# Designing a minibinder against a tRNA methyltransferase

The surface this binder covers has two parts: a helical face that mixes hydrophobic and charged side chains, and an adjoining loop with exposed backbone groups. It belongs to tRNA (guanine-N(1)-)-methyltransferase from Bacteria division Kazan-3B-28. All structures and outcomes here are computed predictions, untested by experiment.

The target sequence, which may be one domain of the enzyme: MKITFVTIFPGLVEDFFKEGLLSKARRTNKIEIQTINPREFTTDKHETIDDFPYGGGAAGTVMKVEPLVAAIRKATAPKGGLRPYKKSLAASRVRGQAKSCLVILLGPSKKVFNQTMAKKLTQYKHLVFVCGRYEGMDARVEKYVDTKISLGEFVVMGGEVAGLTMTEAIVRLLPGVIGNEVSLKEESYGSMFKLEYPHYTRPEVFEGKRVPKVLLSGNHQKIAAWRKKMSK

The starting binder, a helical protein of 81 residues: MRRIEFDLDERLFLYYIVFHLEPNGRATRAVKRVLRSLRRGEPPRASDIEELLRLAEEAGIFEGDEEARELLERVRRKLRA

Modelled complex:
Amino acid sequence: MKITFVTIFPGLVEDFFKEGLLSKARRTNKIEIQTINPREFTTDKHETIDDFPYGGGAAGTVMKVEPLVAAIRKATAPKGGLRPYKKSLAASRVRGQAKSCLVILLGPSKKVFNQTMAKKLTQYKHLVFVCGRYEGMDARVEKYVDTKISLGEFVVMGGEVAGLTMTEAIVRLLPGVIGNEVSLKEESYGSMFKLEYPHYTRPEVFEGKRVPKVLLSGNHQKIAAWRKKMSK
Amino acid sequence: MRRIEFDLDERLFLYYIVFHLEPNGRATRAVKRVLRSLRRGEPPRASDIEELLRLAEEAGIFEGDEEARELLERVRRKLRA
């Protein structure tokens, strides 16, 4: 899977993939990470990416349309195929790819990211995250993306955090990224909101706090019953 | 050397064309000059746009794409002016 971040902070994104399972997934060619900085498509000396919106009364500035759309067009440039002008991903599928590319704008939306959505997104060969900063972006940018997804019912300072969070949730679902397929099955079918039972490991006693005796009993039927009871 | 001023929609259309050609080994000197002009906010040469559009048609970029054809005609009208 290829994942492109359209971001004015490429270093923040690149650093996220330097360690752990995501670094391993990148080294083993499970994922490819790309950053495209919209500032490379600015035309002024100061690489100006934002401006005050028309109509006044805004608390701050928004990202300009041309640098962002030029970056999206670079991100979605096809290899060995064609992408229709302003067409959705459905038109891209006609070119013999099962799931080609999805351009995701990160921000407030009725589409809130969840485990079901993470599963669906694994079907794409290429995800493009358009990461907002400032008070958002020129509304015309939305005509050049396929969908707008919110991380949750809260506001963050930039879209990079949302894109990286979604990447972690999506990539761990890819074959061979995590070592336990049974764990993935449990998570996939646990979507009706079940909190996992509490876990205990060595030592048996820590600051007077003991591991529940049932977990020390060696009685697998009692352990399973306790685990089911403690799963909420 | 005649140079052409393009509006925002036309500039974004030119980026679309360039990024269909560049990755596929069709980045001629004219294509690269158009990209450079776009990045600098400078009007591109009319002859470079003519070659860009010729290469794009050869690649089939506009086939079955009504929105692209509208912008293509806008650019062609400016070339003829």
């Amino acid at each position: 899977m290829k994942i492109t971040f359209v971001t004015i902070f490429p270093g923040l994104v690149e650093d996220f993939f330097k360690e752990g399972l995501l670094s391993k997934a990148r080294r083993t060619n499970k994922i490819e990470i790309q950053t495209i900085n919209p500032r490379e498509f600015t035309t002024d000396k100061h690489e100006t990416i934002d401006d005050f919106p028309y109509g006044g009364g805004a608390a701050g500035t928004v990202m300009k349309v041309e640098p962002l759309v030029a970056a999206i067009r670079k991100a979605t440039a096809p290899k060995g195929g064609l992408r229709p002008y302003k067409k959705s991903l459905a038109a891209s599928r006609v070119r013999g790819q099962a799931k080609s590319c999805l351009v995701i704008l990160l921000g407030p939306s009725k589409k809130v990211f969840n485990q079901t959505m993470a599963k669906k997104l694994t079907q794409y060969k290429h995800l493009v995250f358009v990461c907002g900063r400032y008070e958002g972006m020129d509304a015309r940018v939305e005509k050049y993306v396929d969908t707008k997804i919110s991380l949750g019912e809260f506001v963050v300072m930039g879209g990079e955090v949302a894109g990286l969070t979604m990447t972690e949730a999506i990539v761990r679902l890819l074959p061979g990224v995590i070592g336990n397929e049974v764990s993935l099955k449990e998570e996939s079918y646990g979507s009706m909101f079940k909190l996992e039972y509490p876990h205990y490991t060595r030592p048996e006693v820590f600051e007077g706090k003991r591991v529940p005796k049932v977990l020390l009993s060696g009685n697998h039927q009692k352990i399973a019953a306790w685990r089911k009871k403690m799963s909420k | 050397m005649r140079r052409i001023e393009f509006d925002l929609d036309e500039r974004l259309f030119l980026y679309y064309i360039v990024f269909h050609l560049e990755p596929n080994g069709r980045a001629t000197r004219a294509v690269k000059r158009v990209l450079r002009s776009l990045r600098r906010g400078e009007p591109p040469r009319a002859s470079d746009i003519e070659e860009l559009l010729r290469l794009a048609e050869e690649a089939g970029i506009f086939e079955g794409d009504e929105e692209a054809r509208e912008l293509l005609e806008r650019v062609r009208r400016k070339l003829r002016a």

The binder's first helix lies across the target's Phe41, Glu66, Val69 and Arg73 and reaches the loop running from Ala77 to Lys86. Its fourth helix meets the end of that loop. Each variant mutates the running best, initially the starting binder, and is compared with it.

## The first helix along the target's loop and helical face

Pro23Ala and Asn24His, both in the first helix, are together predicted to bind better. Ala23 rests against the target's Ala77, which proline only grazed. Asn24 made a hydrogen bond to the backbone of the target's Gly80; His24 instead bonds to the backbone of Pro78 and Gly81 and lies against Lys79. Removing proline may ease the helix while histidine engages more of the loop, though their contributions cannot be separated. This variant becomes the running best.

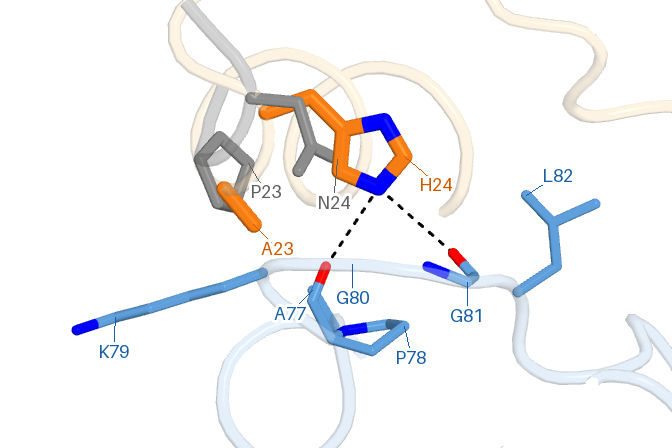
Asn24His and Pro23Ala beside target residues Ala77 to Leu82, with old side chains in gray, new ones in orange and the target's residues in blue. Only one of the repeated predictions is pictured each time, with dashes for its possible hydrogen bonds; the discussion ignores those that don't recur across predictions.

The next variant combines Leu8Val and Ala23Glu in the first helix with Arg40Lys in the second. It is far inferior by the score, and no reliable binding geometry emerges. Previously, Leu8 touched the target's Glu66, Ala23 touched Ala77, and Arg40 brushed Thr43. A charged glutamate may sit poorly against Ala77, but any of the three mutations could be responsible.

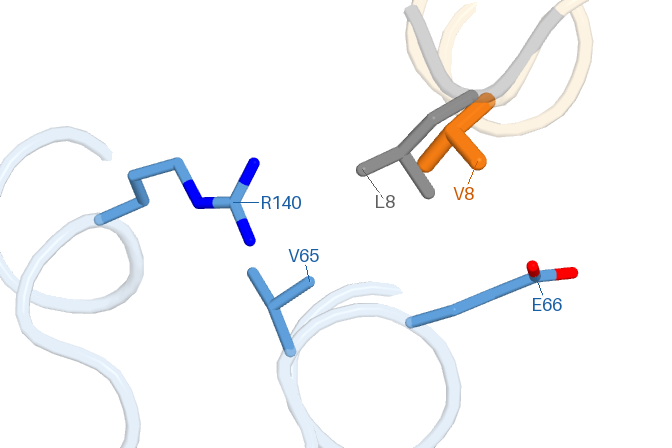
Leu8Val, overlaid on the earlier design's pose, near the target's Val65, Glu66 and Arg140.

Tyr16Val, in the middle of the first helix, is expected to reduce affinity sharply. The tyrosine lay against the target's Arg73, Arg83, Pro84 and Tyr85 and hydrogen-bonded to the Arg83 backbone. With valine, the binder cannot be placed with confidence. A short, branched side chain has neither the ring's reach nor its hydroxyl, so Tyr16 appears to be an anchor linking the helical face to the loop.

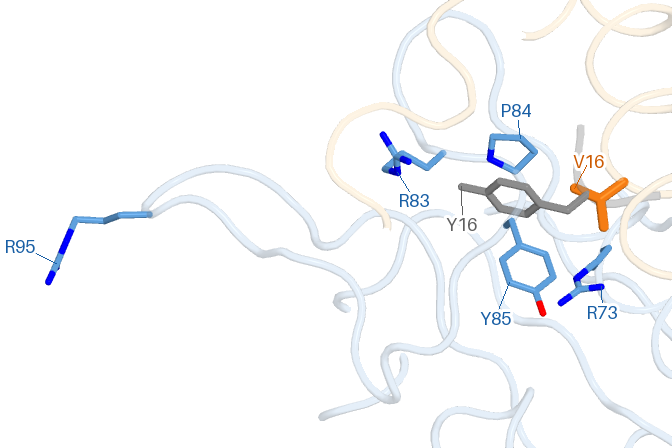
Tyr16Val with the target's Arg73, Arg83, Pro84 and Tyr85.

Leu8Glu and Phe19Tyr in the first helix, with Ala68Ser and Leu71Phe in the fourth, give a variant predicted to bind much worse. Its position on the target is uncertain. Glu8 would bring a negative charge near the target's Glu66, and Tyr19 adds a hydroxyl where phenylalanine met Phe41, Arg73 and Lys74. The other two mutations alter the surroundings of the target's Tyr85. No single cause can be assigned.

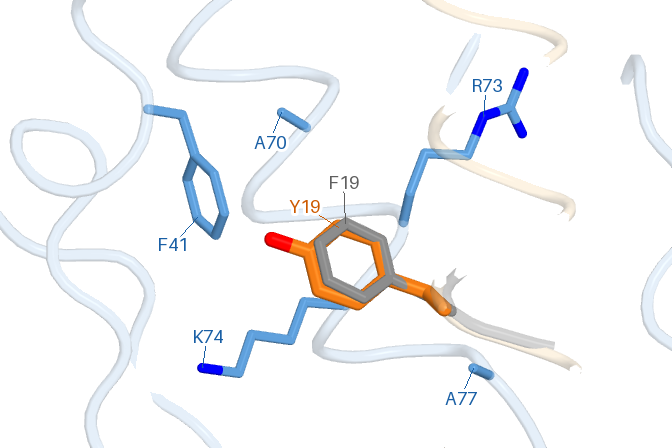
Phe19Tyr, overlaid on the earlier design's pose, near the target's Phe41, Ala70, Arg73 and Lys74.

With Arg11His alone, also in the first helix, the design is far inferior by the score. Arg11 formed a salt bridge with the target's Glu66, and the histidine variant finds no dependable pose. Histidine is shorter and mostly uncharged at neutral pH, which suggests that this site needs a positive charge with a long reach.

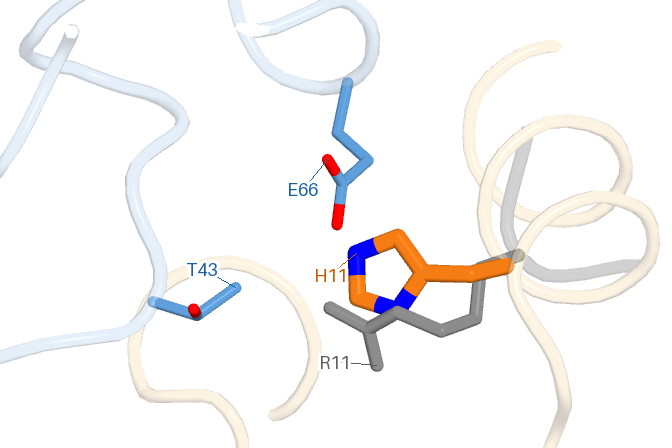
Arg11His with the target's Thr43 and Glu66.

## The helical face and the edges of the interface

Leu12Ile in the first helix, Ala59Leu in the third and Ile61Leu in the following loop are together expected to enhance affinity. Leu12 touched the target's Glu66 and Val69, whereas Ile12 touches Val69 and Tyr144. Leu59 and Leu61 both settle against the target's Leu82, where alanine had no steady contact and isoleucine only a faint one. The binder's His20 also gains contact with the target's Ala77. Better hydrophobic packing is a plausible explanation, and all three mutations are carried forward.

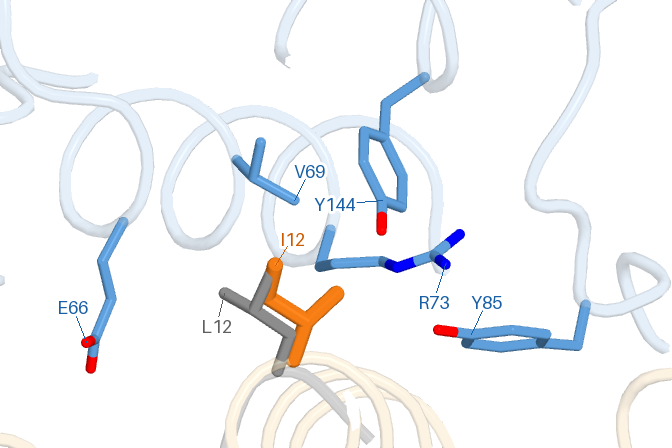
Leu12Ile with the target's Glu66, Val69, Tyr85 and Tyr144.

Leu8Val, Arg39Lys, Ala56Gly and Leu71Gln, one in each helix, make a variant that is superior by the score. Arg39 hydrogen-bonded to the backbone of the target's Glu40; Lys39 forms a salt bridge with that residue and lies against Phe41. Val8 keeps contact with the target's Glu66 but loses Val65, Gln71 stays against Tyr85, and Gly56, like alanine, has no steady partner. The binder's Phe13 gains a backbone hydrogen bond to the target's Tyr85.

The new charge pair is an attractive explanation, although this variant does not isolate it. Valine at position 8, earlier part of a losing combination, is evidently tolerable here. All four mutations join the running best.

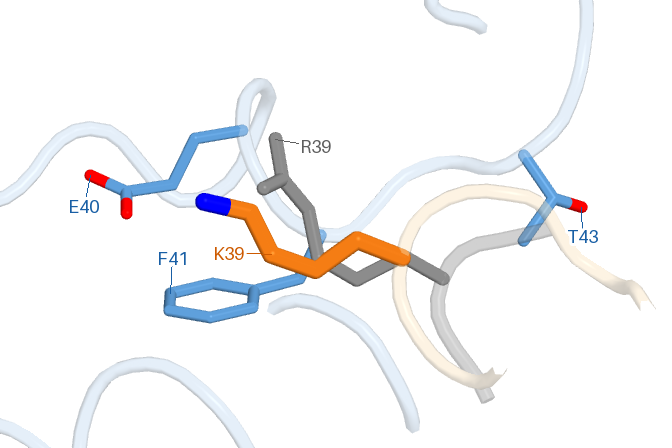
Arg39Lys with the target's Glu40, Phe41 and Thr43.

Pro44Ile, in a binder loop, leaves predicted binding about the same. Neither side chain makes steady contact with the target, so the added hydrophobic surface probably has nothing to bury against. The running best keeps its proline.

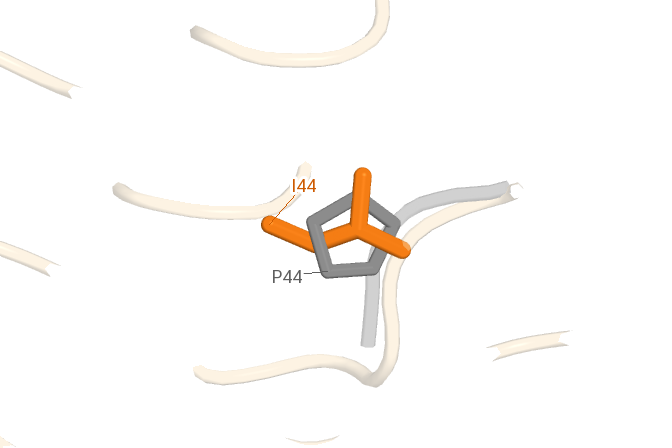
Pro44Ile, with no target residue close enough to be drawn.

## The first helix and its neighbors

Val8Leu, Ile12Leu, His20Ala and His24Asn, all in the first helix, are predicted to bind worse. Leu8 still touches the target's Glu66, but Leu12 loses Tyr144. His20 lay against the target's Pro78, Leu82 and Arg83 and bonded to the Arg83 backbone, whereas alanine merely grazes Ala77. Asn24 bonds to the loop backbone but lacks histidine's packing against it. The binder's Leu59 also loses the target's Leu82. A looser hold on the loop may explain the decline, despite a new backbone hydrogen bond between the binder's Asp9 and the target's Tyr85.

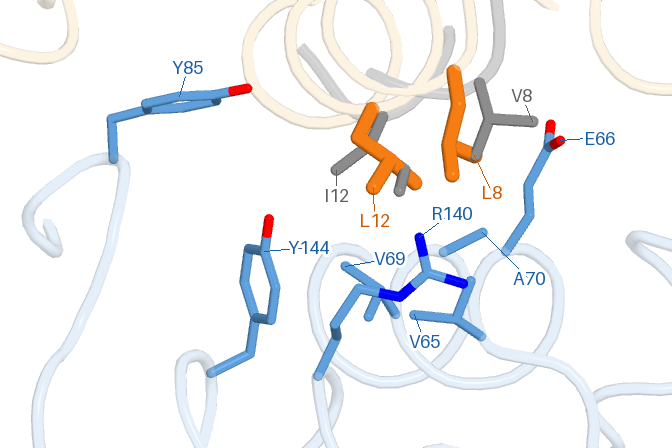
Ile12Leu and Val8Leu with the target's Val65, Glu66, Val69 and Tyr144.

A large loss of affinity is expected from Phe13Ala and Phe19Tyr in the first helix, combined with Leu38Gln in the second and Leu61Tyr in a loop. No trustworthy complex is obtained. Ala13 removes a ring that lay against the target's Tyr85, while Leu38 and Leu61 had only glancing contacts with the target's Thr43 and Leu82. Tyrosine at position 19 has now appeared in two losing variants, which casts suspicion on its hydroxyl without establishing a cause.

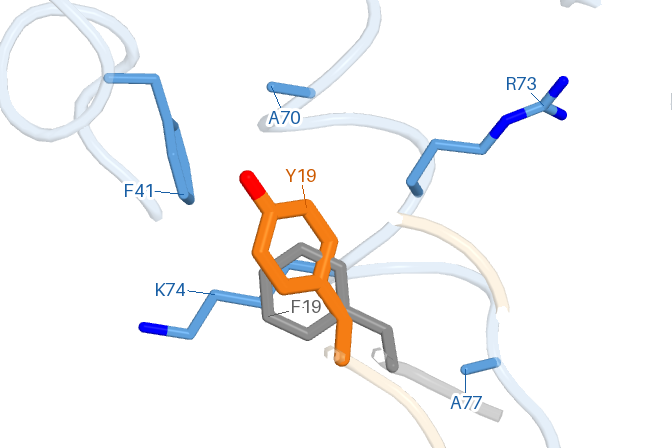
Phe19Tyr, overlaid on the earlier design's pose, beside the target's Phe41, Arg73, Lys74 and Ala77.

Phe13Met, by itself, is superior by the score. This first-helix position keeps both its packing and its backbone hydrogen bond with the target's Tyr85. The gain appears nearby, where the binder's Glu67 now touches Tyr85 and forms a salt bridge with the target's Lys86. Flexible methionine may preserve hydrophobic contact while letting the fourth helix settle against the loop. Met13 is carried forward.

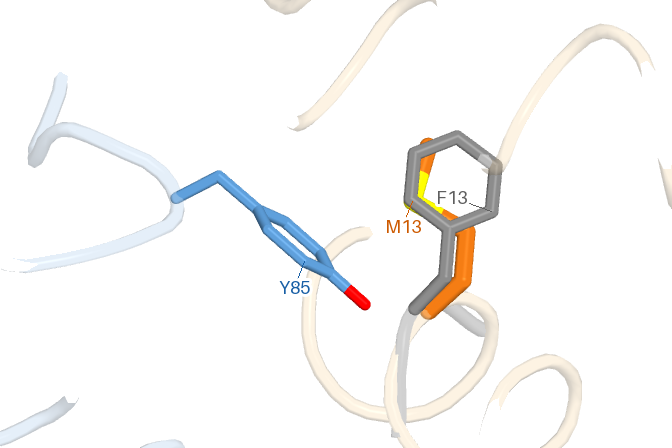
Phe13Met with the target's Tyr85.

Phe19Gly in the first helix, Gly60Lys in a loop, and Glu67Lys and Ala68Glu in the fourth helix are together predicted to bind far worse. The binder has no well-defined placement. Glycine removes the ring that met the target's Phe41, Arg73 and Lys74, and may weaken the helix. Lys67 would face the like-charged Lys86 of the target. The other mutations put charges near the target's Leu82 and Tyr85, so several explanations compete.

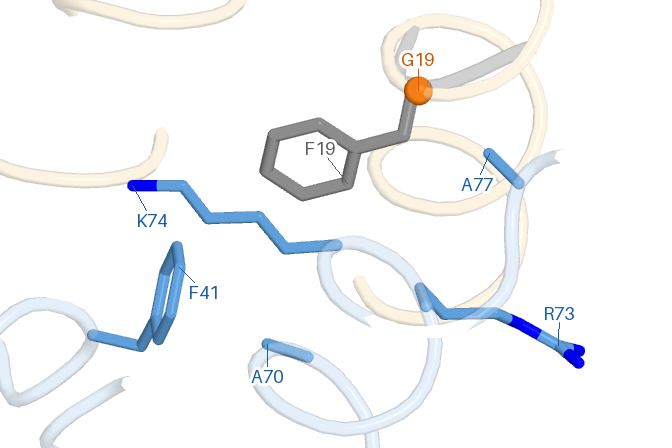
Phe19Gly, overlaid on the earlier design's pose, near the target's Phe41, Arg73 and Lys74.

His20Tyr is expected to reduce affinity greatly. Histidine fitted among the target's Pro78, Leu82 and Arg83, bonding to the Arg83 backbone, and with tyrosine the pose becomes unreliable. The larger ring probably cannot fit there and reproduce that bond. The earlier alanine would also lack the bond, consistent with a need for a compact polar ring.

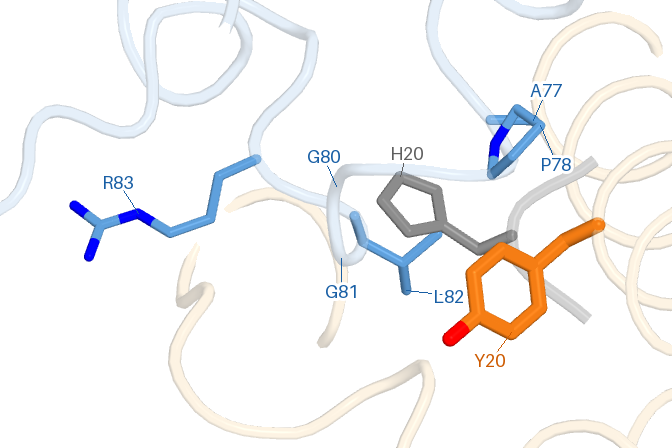
His20Tyr with the target's Pro78, Gly81, Leu82 and Arg83.

Ile12Trp and Ala23Trp, both in the first helix, yield a design far inferior by the score. Ile12 fitted against the target's Val69 and Tyr144, and Ala23 against Ala77; with two tryptophans, no convincing arrangement is found. Crowding at either site, or both, is a likely reason.

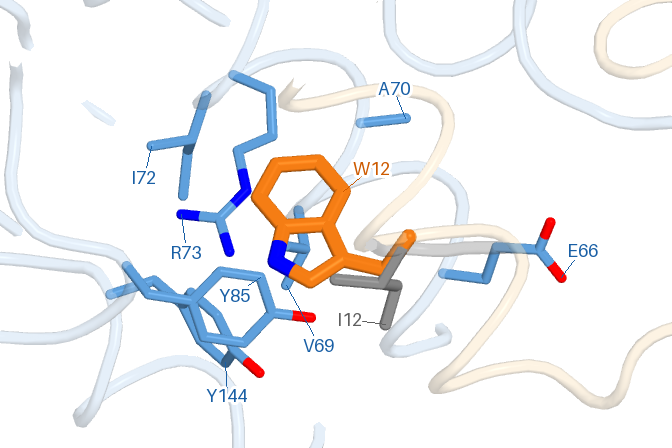
Ile12Trp, overlaid on the earlier design's pose, near the target's Glu66, Val69 and Tyr144.

## The second helix

Lys39Arg restores the starting residue and is predicted to bind much worse. Lysine's salt bridge with the target's Glu40 and its packing against Glu40 and Phe41 give way to a hydrogen bond with the Glu40 backbone. Both residues are positive, so the preference probably reflects how the slimmer lysine positions its charge. This isolated reversal supports a role for Lys39 in the earlier gain.

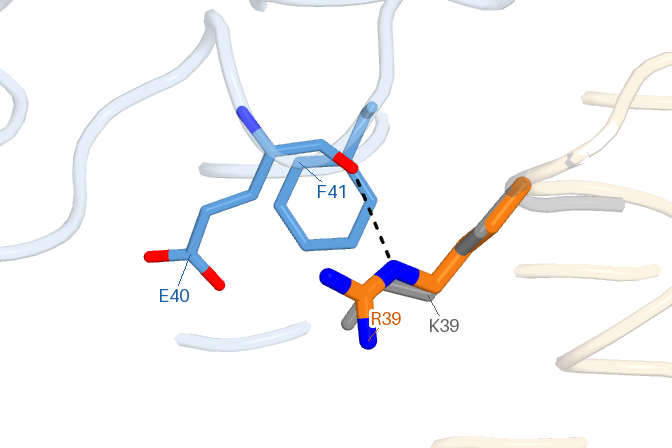
Lys39Arg with the target's Glu40 and Phe41.

Next door, Arg40Met is also far inferior by the score. Both side chains only brush the target's Thr43, so direct contacts do not explain the result. Elsewhere, the binder's Lys39 loses its salt bridge with the target's Glu40, while Met13 loses its backbone hydrogen bond to the target's Tyr85 and Glu67 loses contact with that tyrosine. Arg40 may help indirectly, through the binder's shape or overall charge.

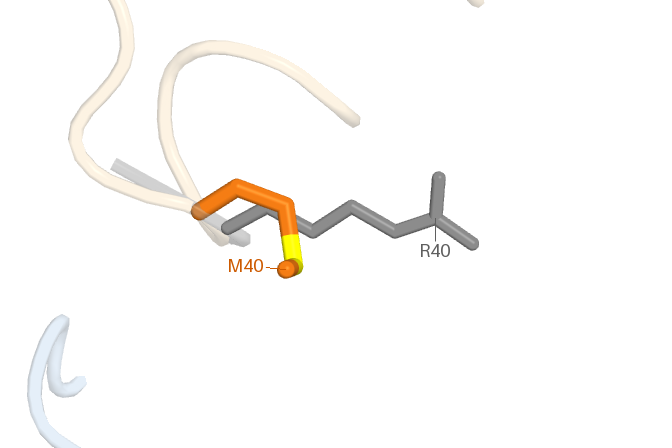
Arg40Met, with no target residue close enough to be drawn.

## The whole interface

The best design overall is the Phe13Met variant, which also carries Leu8Val, Leu12Ile, Pro23Ala, Asn24His, Arg39Lys, Ala56Gly, Ala59Leu, Ile61Leu and Leu71Gln. It is predicted to bind far better than the starting binder, with a confidently modelled interface.

Its sequence: MRRIEFDVDERIMLYYIVFHLEAHGRATRAVKRVLRSLKRGEPPRASDIEELLRLGEELGLFEGDEEAREQLERVRRKLRA

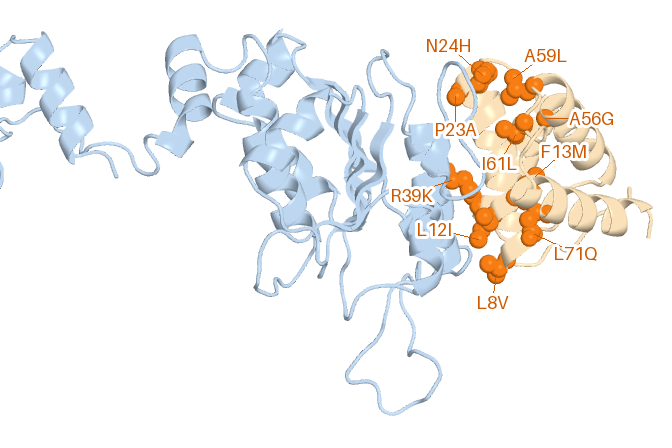
The final complex, with the target in pale blue, the binder in pale orange and side chains that differ from the start as orange spheres.

Against this target, the predictions favor a first helix that holds the loop backbone through Tyr16 and His20 and reaches the helical face with a long, positive Arg11. Single mutations also support lysine over arginine at binder position 39, facing the target's Glu40, and methionine over phenylalanine at position 13, against the target's Tyr85. The binder's Arg40 is worth keeping despite its slight contact.

Less directly, the predictions favor a medium hydrophobic residue at binder position 12, phenylalanine at 19, a small residue at 23 and histidine at 24. They also favor leucine at 59 against the target's Leu82 and an acidic residue at 67 opposite the target's Lys86. The binder's Tyr15 and Asp65 contribute contacts but were never varied.

The changes to avoid are shortening the side chains at binder positions 11 and 16, enlarging His20 and, on weaker evidence, adding bulk at 12 or 23, replacing Phe19, or placing like charges opposite the target's Glu66 and Lys86.